Biochemist: The target is L-2,4-diaminobutyric acid acetyltransferase from Bacillales: MSIRSPELTLPVAYRQPRIEDAPQVWSLVKKTGVLDVNSSYSYLMMSNYFGETCIVSEHDNRVIGYISGFIVPNRENVLFVWQVAVDERYRGYGVASNMLSKLLQREACKQVQYVETTVSPDNKASEAMFRRLADNLQTRLEVVGQFRAQLLPPDGHENERIFVIGPFHAETAHHL

The starting minibinder is: MTEREREFAREFERLAEELGYLDEFREYVRRNGESLPVLALFALKIQGRDEEAGDRLAEFALSFR

In silico complex, binder last:
């Protein structure tokens, strides 16, 4: 059973991050409890080198959501999702799911069959989101301990679990 | 790779050596290649352990045009 409410519909726009977004993205990530000290360069680098696999969401000309990721070098069918942040005031409206869906539909992701990410054990919201992604892609989520590639930018520490979602076909991502 | 990109990778390697990360950089490149995106990922990796060194590598990586 569900109840629809037109007043809960938000006009959120989704787009690739620009270098000019870095201050707002930094602030958003910091507010969600991710410690990213002195990393203005990291957001500039993600926009500059990996913009096609990153996405921002906006409402009222403010950045309210952000996903960073990259296609794993030498593993072209894998998108690694590094950071997912949604402004607390905008949670519950499907923003993170919409960002993931739109990201997987990008040209840069046309060969992606797996999403990989790290999730700390105490981040239940992120875990639930990725399990829902796997359900929507009609695939499985596996927790692996030995997949940590030396490419993974640190976002947490030794206790993070590696989630692997796949295999899936790119067309499946379009009906999310 | 272009000759400009190859030269840039050599300059990046010299900076990594100055910062004390030559062996780690060489192993990283051996596994992942030395394209500009890979150099950027290396800088981000170092930032998580050595913020000052990682920032210097990142600033250099952003200078490529």
């Amino acid at each position: 059973m569900s109840i629809r409410s037109p007043e809960l519909t938000l006009p959120v726009a989704y787009r690739q991050p620009r270098i000019e977004d870095a201050p707002q993205v930094w602030s958003l990530v910091k507010k969600t409890g991710v410690l990213d000290v002195n990393s203005s360069y990291s957001y500039l680098m993600m926009s500059n080198y990996f913009g096609e696999t990153c996405i921002v969401s906006e409402h009222d000309n403010r950045v309210i959501g952000y996903i960073s990721g990259f296609i794993v070098p030498n593993r072209e069918n894998v998108l690694f999702v590094w950071q997912v942040a949604v402004d607390e005031r905008y949670r519950g409206y499907g923003v993170a799911s919409n960002m993931l869906s739109k990201l997987l539909q990008r040209e840069a992701c046309k060969q992606v069959q797996y999403v990989e990410t790290t999730v700390s054990p105490d981040n239940k919201a992120s875990e639930a989101m990725f399990r829902r992604l796997a359900d929507n892609l009609q695939t499985r989520l596996e927790v692996v301990g030995q997949f940590r590639a030396q490419l993974l930018p640190p976002d947490g520490h030794e206790n993070e679990r590696i989630f692997v979602i796949g295999p899936f076909h790119a067309e499946t991502a379009h009906h999310l | 790779m272009t000759e400009r990109e190859r030269e840039f990778a050599r300059e990046f390697e010299r900076l990594a050596e100055e910062l004390g990360y030559l062996d780690e950089f060489r192993e990283y490149v051996r596994r992942n290649g030395e394209s500009l995106p890979v150099l950027a990922l290396f800088a981000l990796k170092i930032q998580g352990r050595d913020e000052e060194a990682g920032d210097r590598l990142a600033e250099f990586a952003l200078s490529f045009r």

Structural biologist: Every structure and every effect on binding here comes from computation, not measurement.

Biochemist: Does E51R/A61L strengthen binding?

Structural biologist: Yes, greatly, the prediction says, and this becomes the best design so far. Binder E51 had no steady contact, whereas R51 rests against target S39. Binder L61 keeps alanine's backbone hydrogen bond to target Y49 and adds packing on M45 and Y49. Covering those hydrophobic side chains plausibly helps, though this step cannot divide the credit.

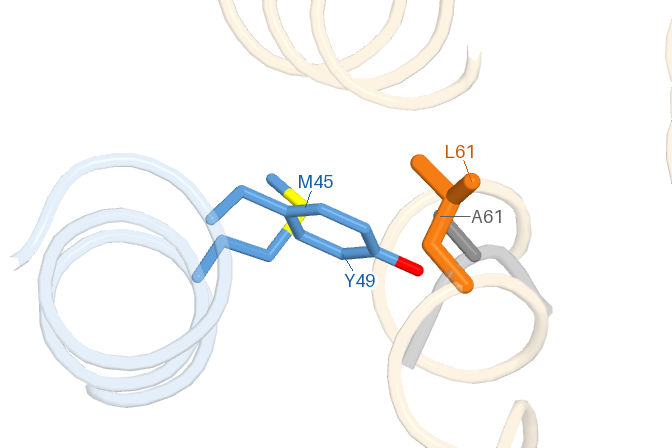
A61L beside target M45 and Y49, with the old side chain gray, the new one orange and target residues blue. Only one of the repeated predictions is pictured each time, with dashes for its possible hydrogen bonds; the text follows the consensus of the predictions, so the two can differ.

Biochemist: Following L36I/Q47M, how does the binder compare with that design?

Structural biologist: It is predicted to bind worse, so neither substitution stays. Binder I36 lies on target Y49 as leucine did, while M47 packs on target S39 and S42, which glutamine only grazed. Added contact need not mean improvement.

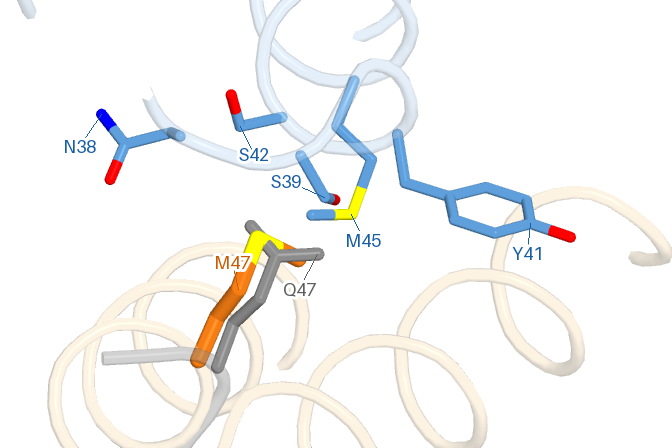
Q47M with target N38, S39, Y41, S42 and M45.

Biochemist: Is L61E harmful or helpful?

Structural biologist: Very harmful, apparently: the prediction no longer places the binder with confidence. Leucine covered target M45 and Y49, and burying a charged carboxylate there would probably be costly. L61 stays.

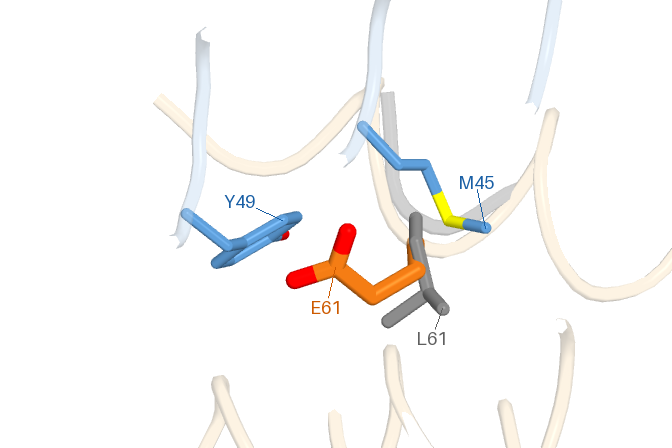
L61E, laid onto the earlier design's pose, with target M45 and Y49.

Biochemist: Should R51Y/L61I bind worse than the best design so far?

Structural biologist: Yes, far worse, with no reliable pose predicted, so it is dropped. Binder R51 touched target S39, and L61 covered M45 and Y49. Isoleucine branches close to the backbone and may fit badly, but the bulky tyrosine could also be responsible.

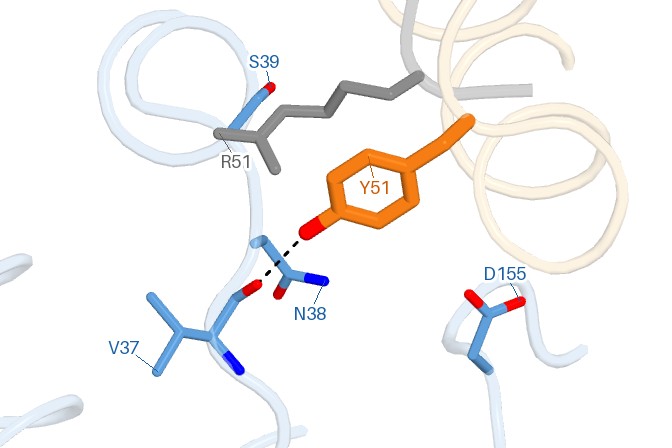
R51Y with target V37, N38, S39 and D155.

Biochemist: How does L36I alone alter the interaction?

Structural biologist: The modelled interaction is diminished, so L36 stays. Both side chains pack on target Y49, leaving the loss unexplained by contacts; leucine's shape may suit the ring or the helix better. This substitution could account for the earlier L36I/Q47M result.

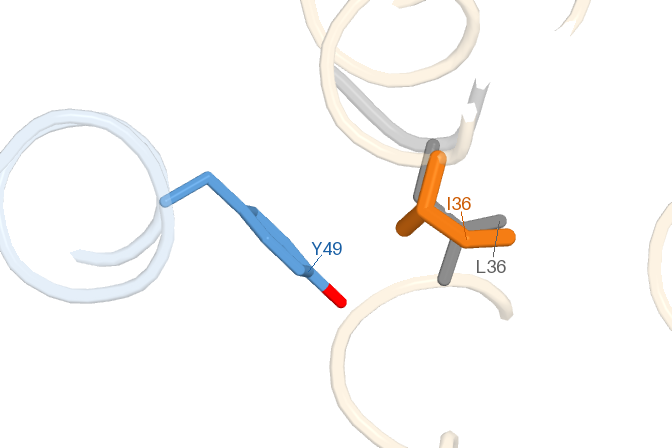
L36I against target Y49.

Biochemist: Does K45N/R51K strengthen binding?

Structural biologist: No, predicted binding stays about the same, and the pair is not kept. Binder N45 meets target P153 as lysine did, K51 only brushes target S39, and binder A43 loses contact with target M45. None of these details seems decisive.

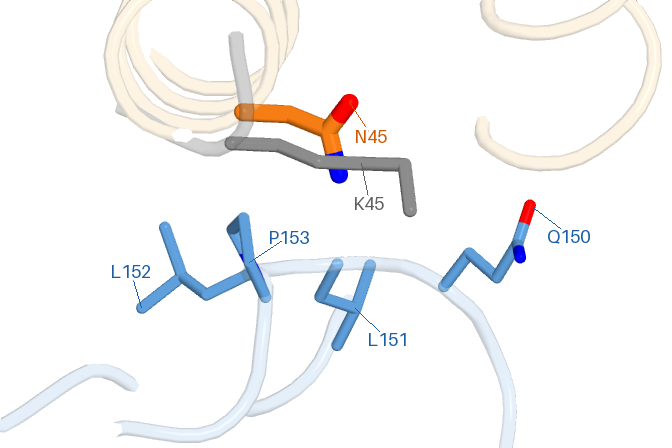
K45N with target Q150, L151, L152 and P153.

Biochemist: Following D55A/L61E, how does the binder compare?

Structural biologist: It is predicted to bind far worse, without a trustworthy pose, and is discarded. Binder D55 hydrogen-bonded to target S39 and packed on Y41, and alanine cannot make that side-chain bond. But L61E was already this damaging alone, so the value of D55 remains unknown.

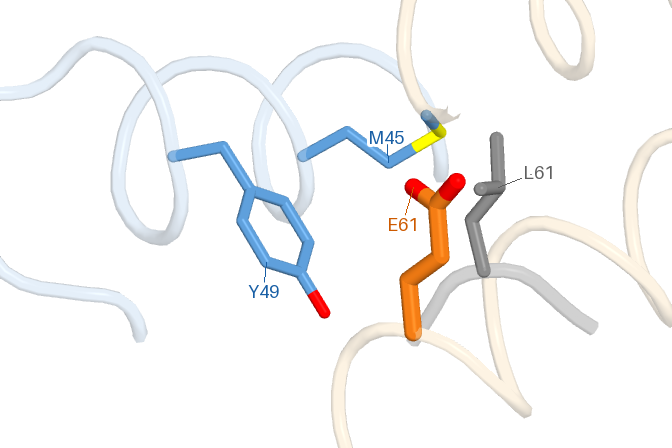
L61E with target M45 and Y49.

Biochemist: Is Q47Y/L61M harmful or helpful?

Structural biologist: Harmful, according to the prediction, so both are left behind. Binder Y47 gains packing and a hydrogen bond to the backbone of target S39, and M61 keeps leucine's contacts. However, binder R51 loses target S39, and binder K45 loses target P153. Tyrosine may crowd its neighbors, or flexible methionine may fit less snugly.

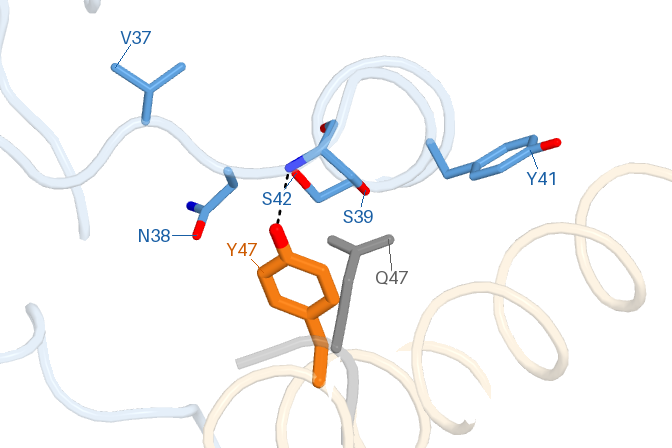
Q47Y with target V37, N38, S39, Y41 and S42.

Biochemist: Should P37K bind worse than the best design so far?

Structural biologist: No, it is predicted to bind better, and it becomes the new best design so far. Binder K37 packs on target F50, as proline did, and adds a salt bridge to target E52. Lysine probably suits this spot because its hydrocarbon stem covers the ring while its charged tip reaches the acid. Elsewhere, binder N32 gains target P73, while binder A43 and L44 lose target M45 and L152, respectively.

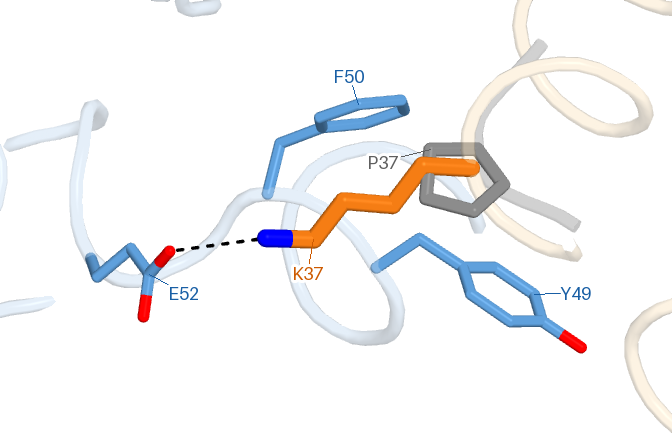
P37K with target Y49, F50 and E52.

Biochemist: How does R51E/E59K alter the interaction?

Structural biologist: It leaves the computed interaction essentially unaltered and is not adopted. Despite the reversed charges, binder residues 51 and 59 still lie against target S39 and Y41, respectively, though binder A58 loses Y41. Since restoring E51 costs nothing evident here, A61L probably supplied most of the first step's gain.

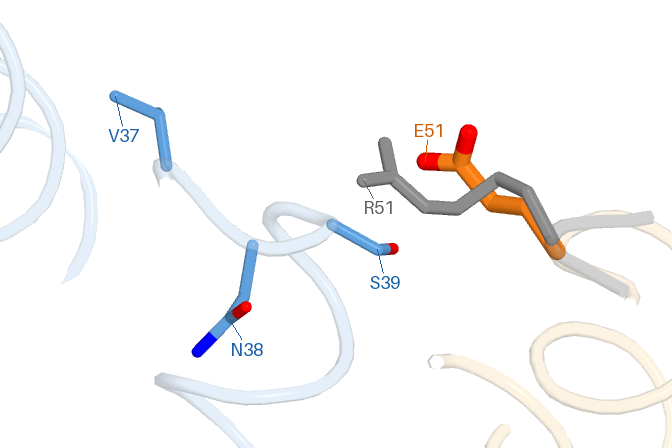
R51E with target V37, N38 and S39.

Biochemist: Does Q47L/A58E strengthen binding?

Structural biologist: No, predicted binding gets much weaker, so the pair is rejected. Binder L47 hardly reaches target S39, where glutamine now packs. Binder E58 keeps alanine's contacts with target Y41 and M45 and adds a hydrogen bond to S42. Meanwhile binder L44 loses target S42, R51 loses S39, and N32 loses its backbone hydrogen bond to N74. Glutamate may be too large and charged for this spot, though Q47L could contribute.

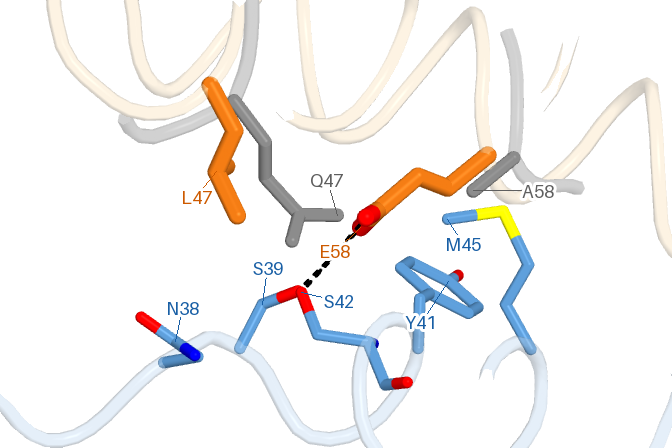
A58E and Q47L with target N38, S39, Y41, S42 and M45.

Biochemist: Following Y28R, how does the binder compare?

Structural biologist: It binds far worse in the prediction, so Y28 stays. Tyrosine only skims target L152, and arginine only skims Q150, so direct contacts explain little. Binder N32 again loses its bond to target N74. The ring may support the binder's own fold.

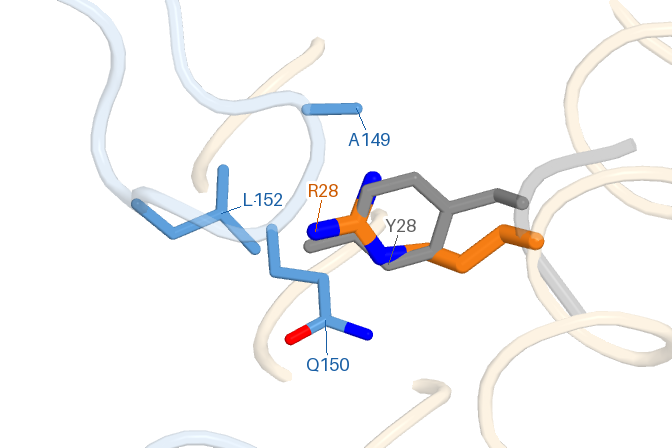
Y28R with target A149, Q150 and L152.

Biochemist: Is L41V harmful or helpful?

Structural biologist: Harmful, the model suggests, so L41 stays. Binder V41 still touches target F50, F70 and P73, but being shorter it probably fills that hydrophobic pocket less well. Binder A40 gains target M45, while binder N32 loses its bond to target N74.

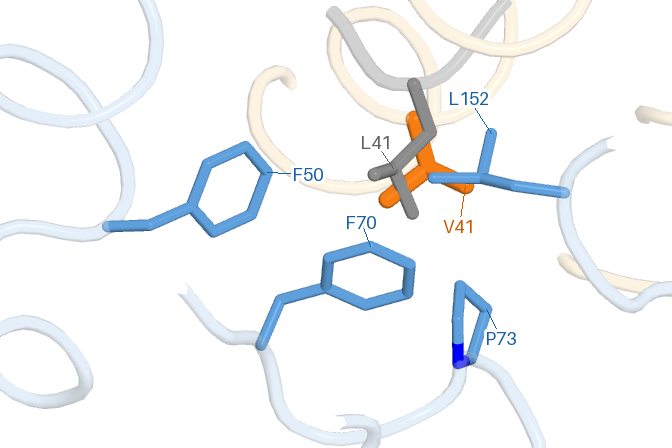
L41V with target F50, F70, P73 and L152.

Biochemist: Should G48S bind worse than the best design so far?

Structural biologist: No, about the same by prediction, and it is not carried forward. Binder G48 had no steady contact, while serine touches target P153. So small a contact with a loop apparently adds little.

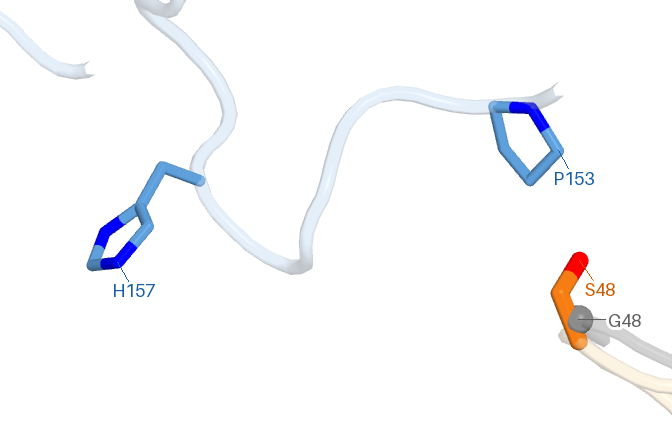
G48S with target P153 and H157.

Biochemist: How does K45V alter the interaction?

Structural biologist: Its predicted strength is about unchanged, so K45 stays. Binder V45 trades lysine's contact with target P154 for L151 and L152, and binder L44 regains target L152. As with asparagine earlier, this loop seems to accept quite different neighbors.

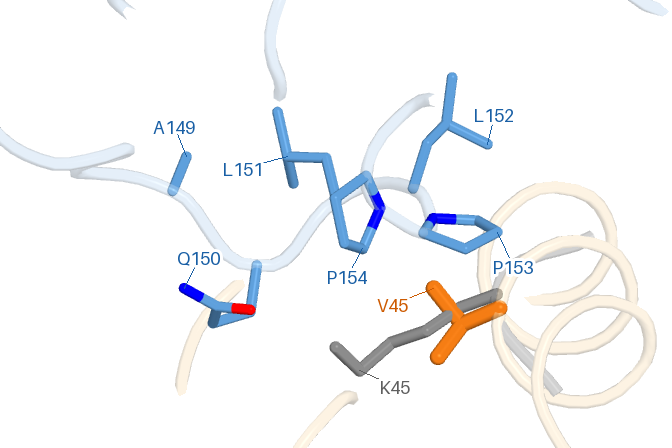
K45V with target A149, Q150, L151, L152, P153 and P154.

Biochemist: Does K37Q/E59Q strengthen binding?

Structural biologist: No, computed binding is comparable, and the pair is not kept. Binder Q37 still covers target F50 but exchanges the E52 salt bridge for a hydrogen bond to the backbone of target Y49, which may compensate. Binder Q59 stays on target Y41. Binder N32 loses its bond to target N74 here too, so that loss alone is unlikely to explain the earlier declines.

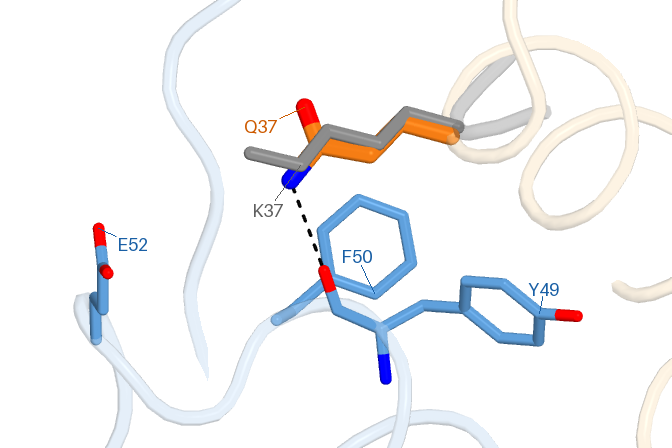
K37Q with target Y49, F50 and E52.

Biochemist: Following A40E/L41Y, how does the binder compare?

Structural biologist: It is predicted to bind far worse, with no dependable pose, and is set aside. Binder A40 sat against target Y49 and F50, and binder L41 against F50, F70 and P73. Either a buried charge or an oversized ring could disrupt that packing.

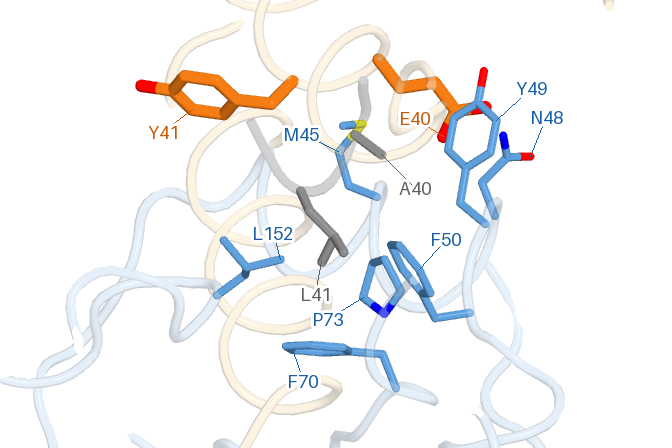
L41Y and A40E, laid onto the earlier design's pose, with target M45, N48, Y49, F50, F70, P73 and L152.

Biochemist: Which design is best overall?

Structural biologist: The one carrying P37K/E51R/A61L, which has a confidently modelled interface and is predicted to bind far better than the start: MTEREREFAREFERLAEELGYLDEFREYVRRNGESLKVLALFALKIQGRDREAGDRLAEFLLSFR

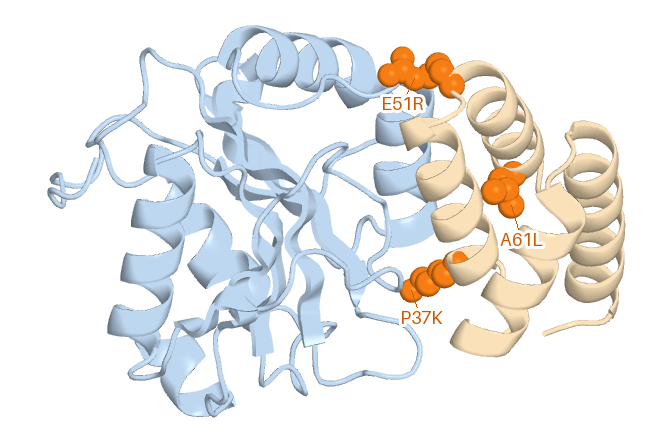
The final complex, with the target pale blue, the binder pale orange and side chains that differ from the start as orange spheres.

Biochemist: What does this target want from a binder?

Structural biologist: The predictions favor well-fitted hydrophobic packing from the binder's third and fourth helices. They prefer leucine at binder position 61 against target M45 and Y49, at 41 against F50, F70 and P73, and at 36 against Y49. Binder L44, on target S42, W82 and P153, and binder L62, on target Y41, L44, M45 and N48, extend this surface, though neither is varied.

At binder position 37 they favor a long side chain with a polar tip over target F50: lysine, or apparently glutamine. Binder Y28 is worth keeping despite its scant contact. So, on evidence from paired substitutions only, are the small alanines at 40 and 58 and glutamine at 47. Binder positions 45, 48, 51 and 59 look more tolerant.

The predictions argue against charge at binder position 61, and probably at 40 and 58, against swapping the key leucines for side chains that branch near the backbone, and against prizing a new hydrogen bond over the packing around it.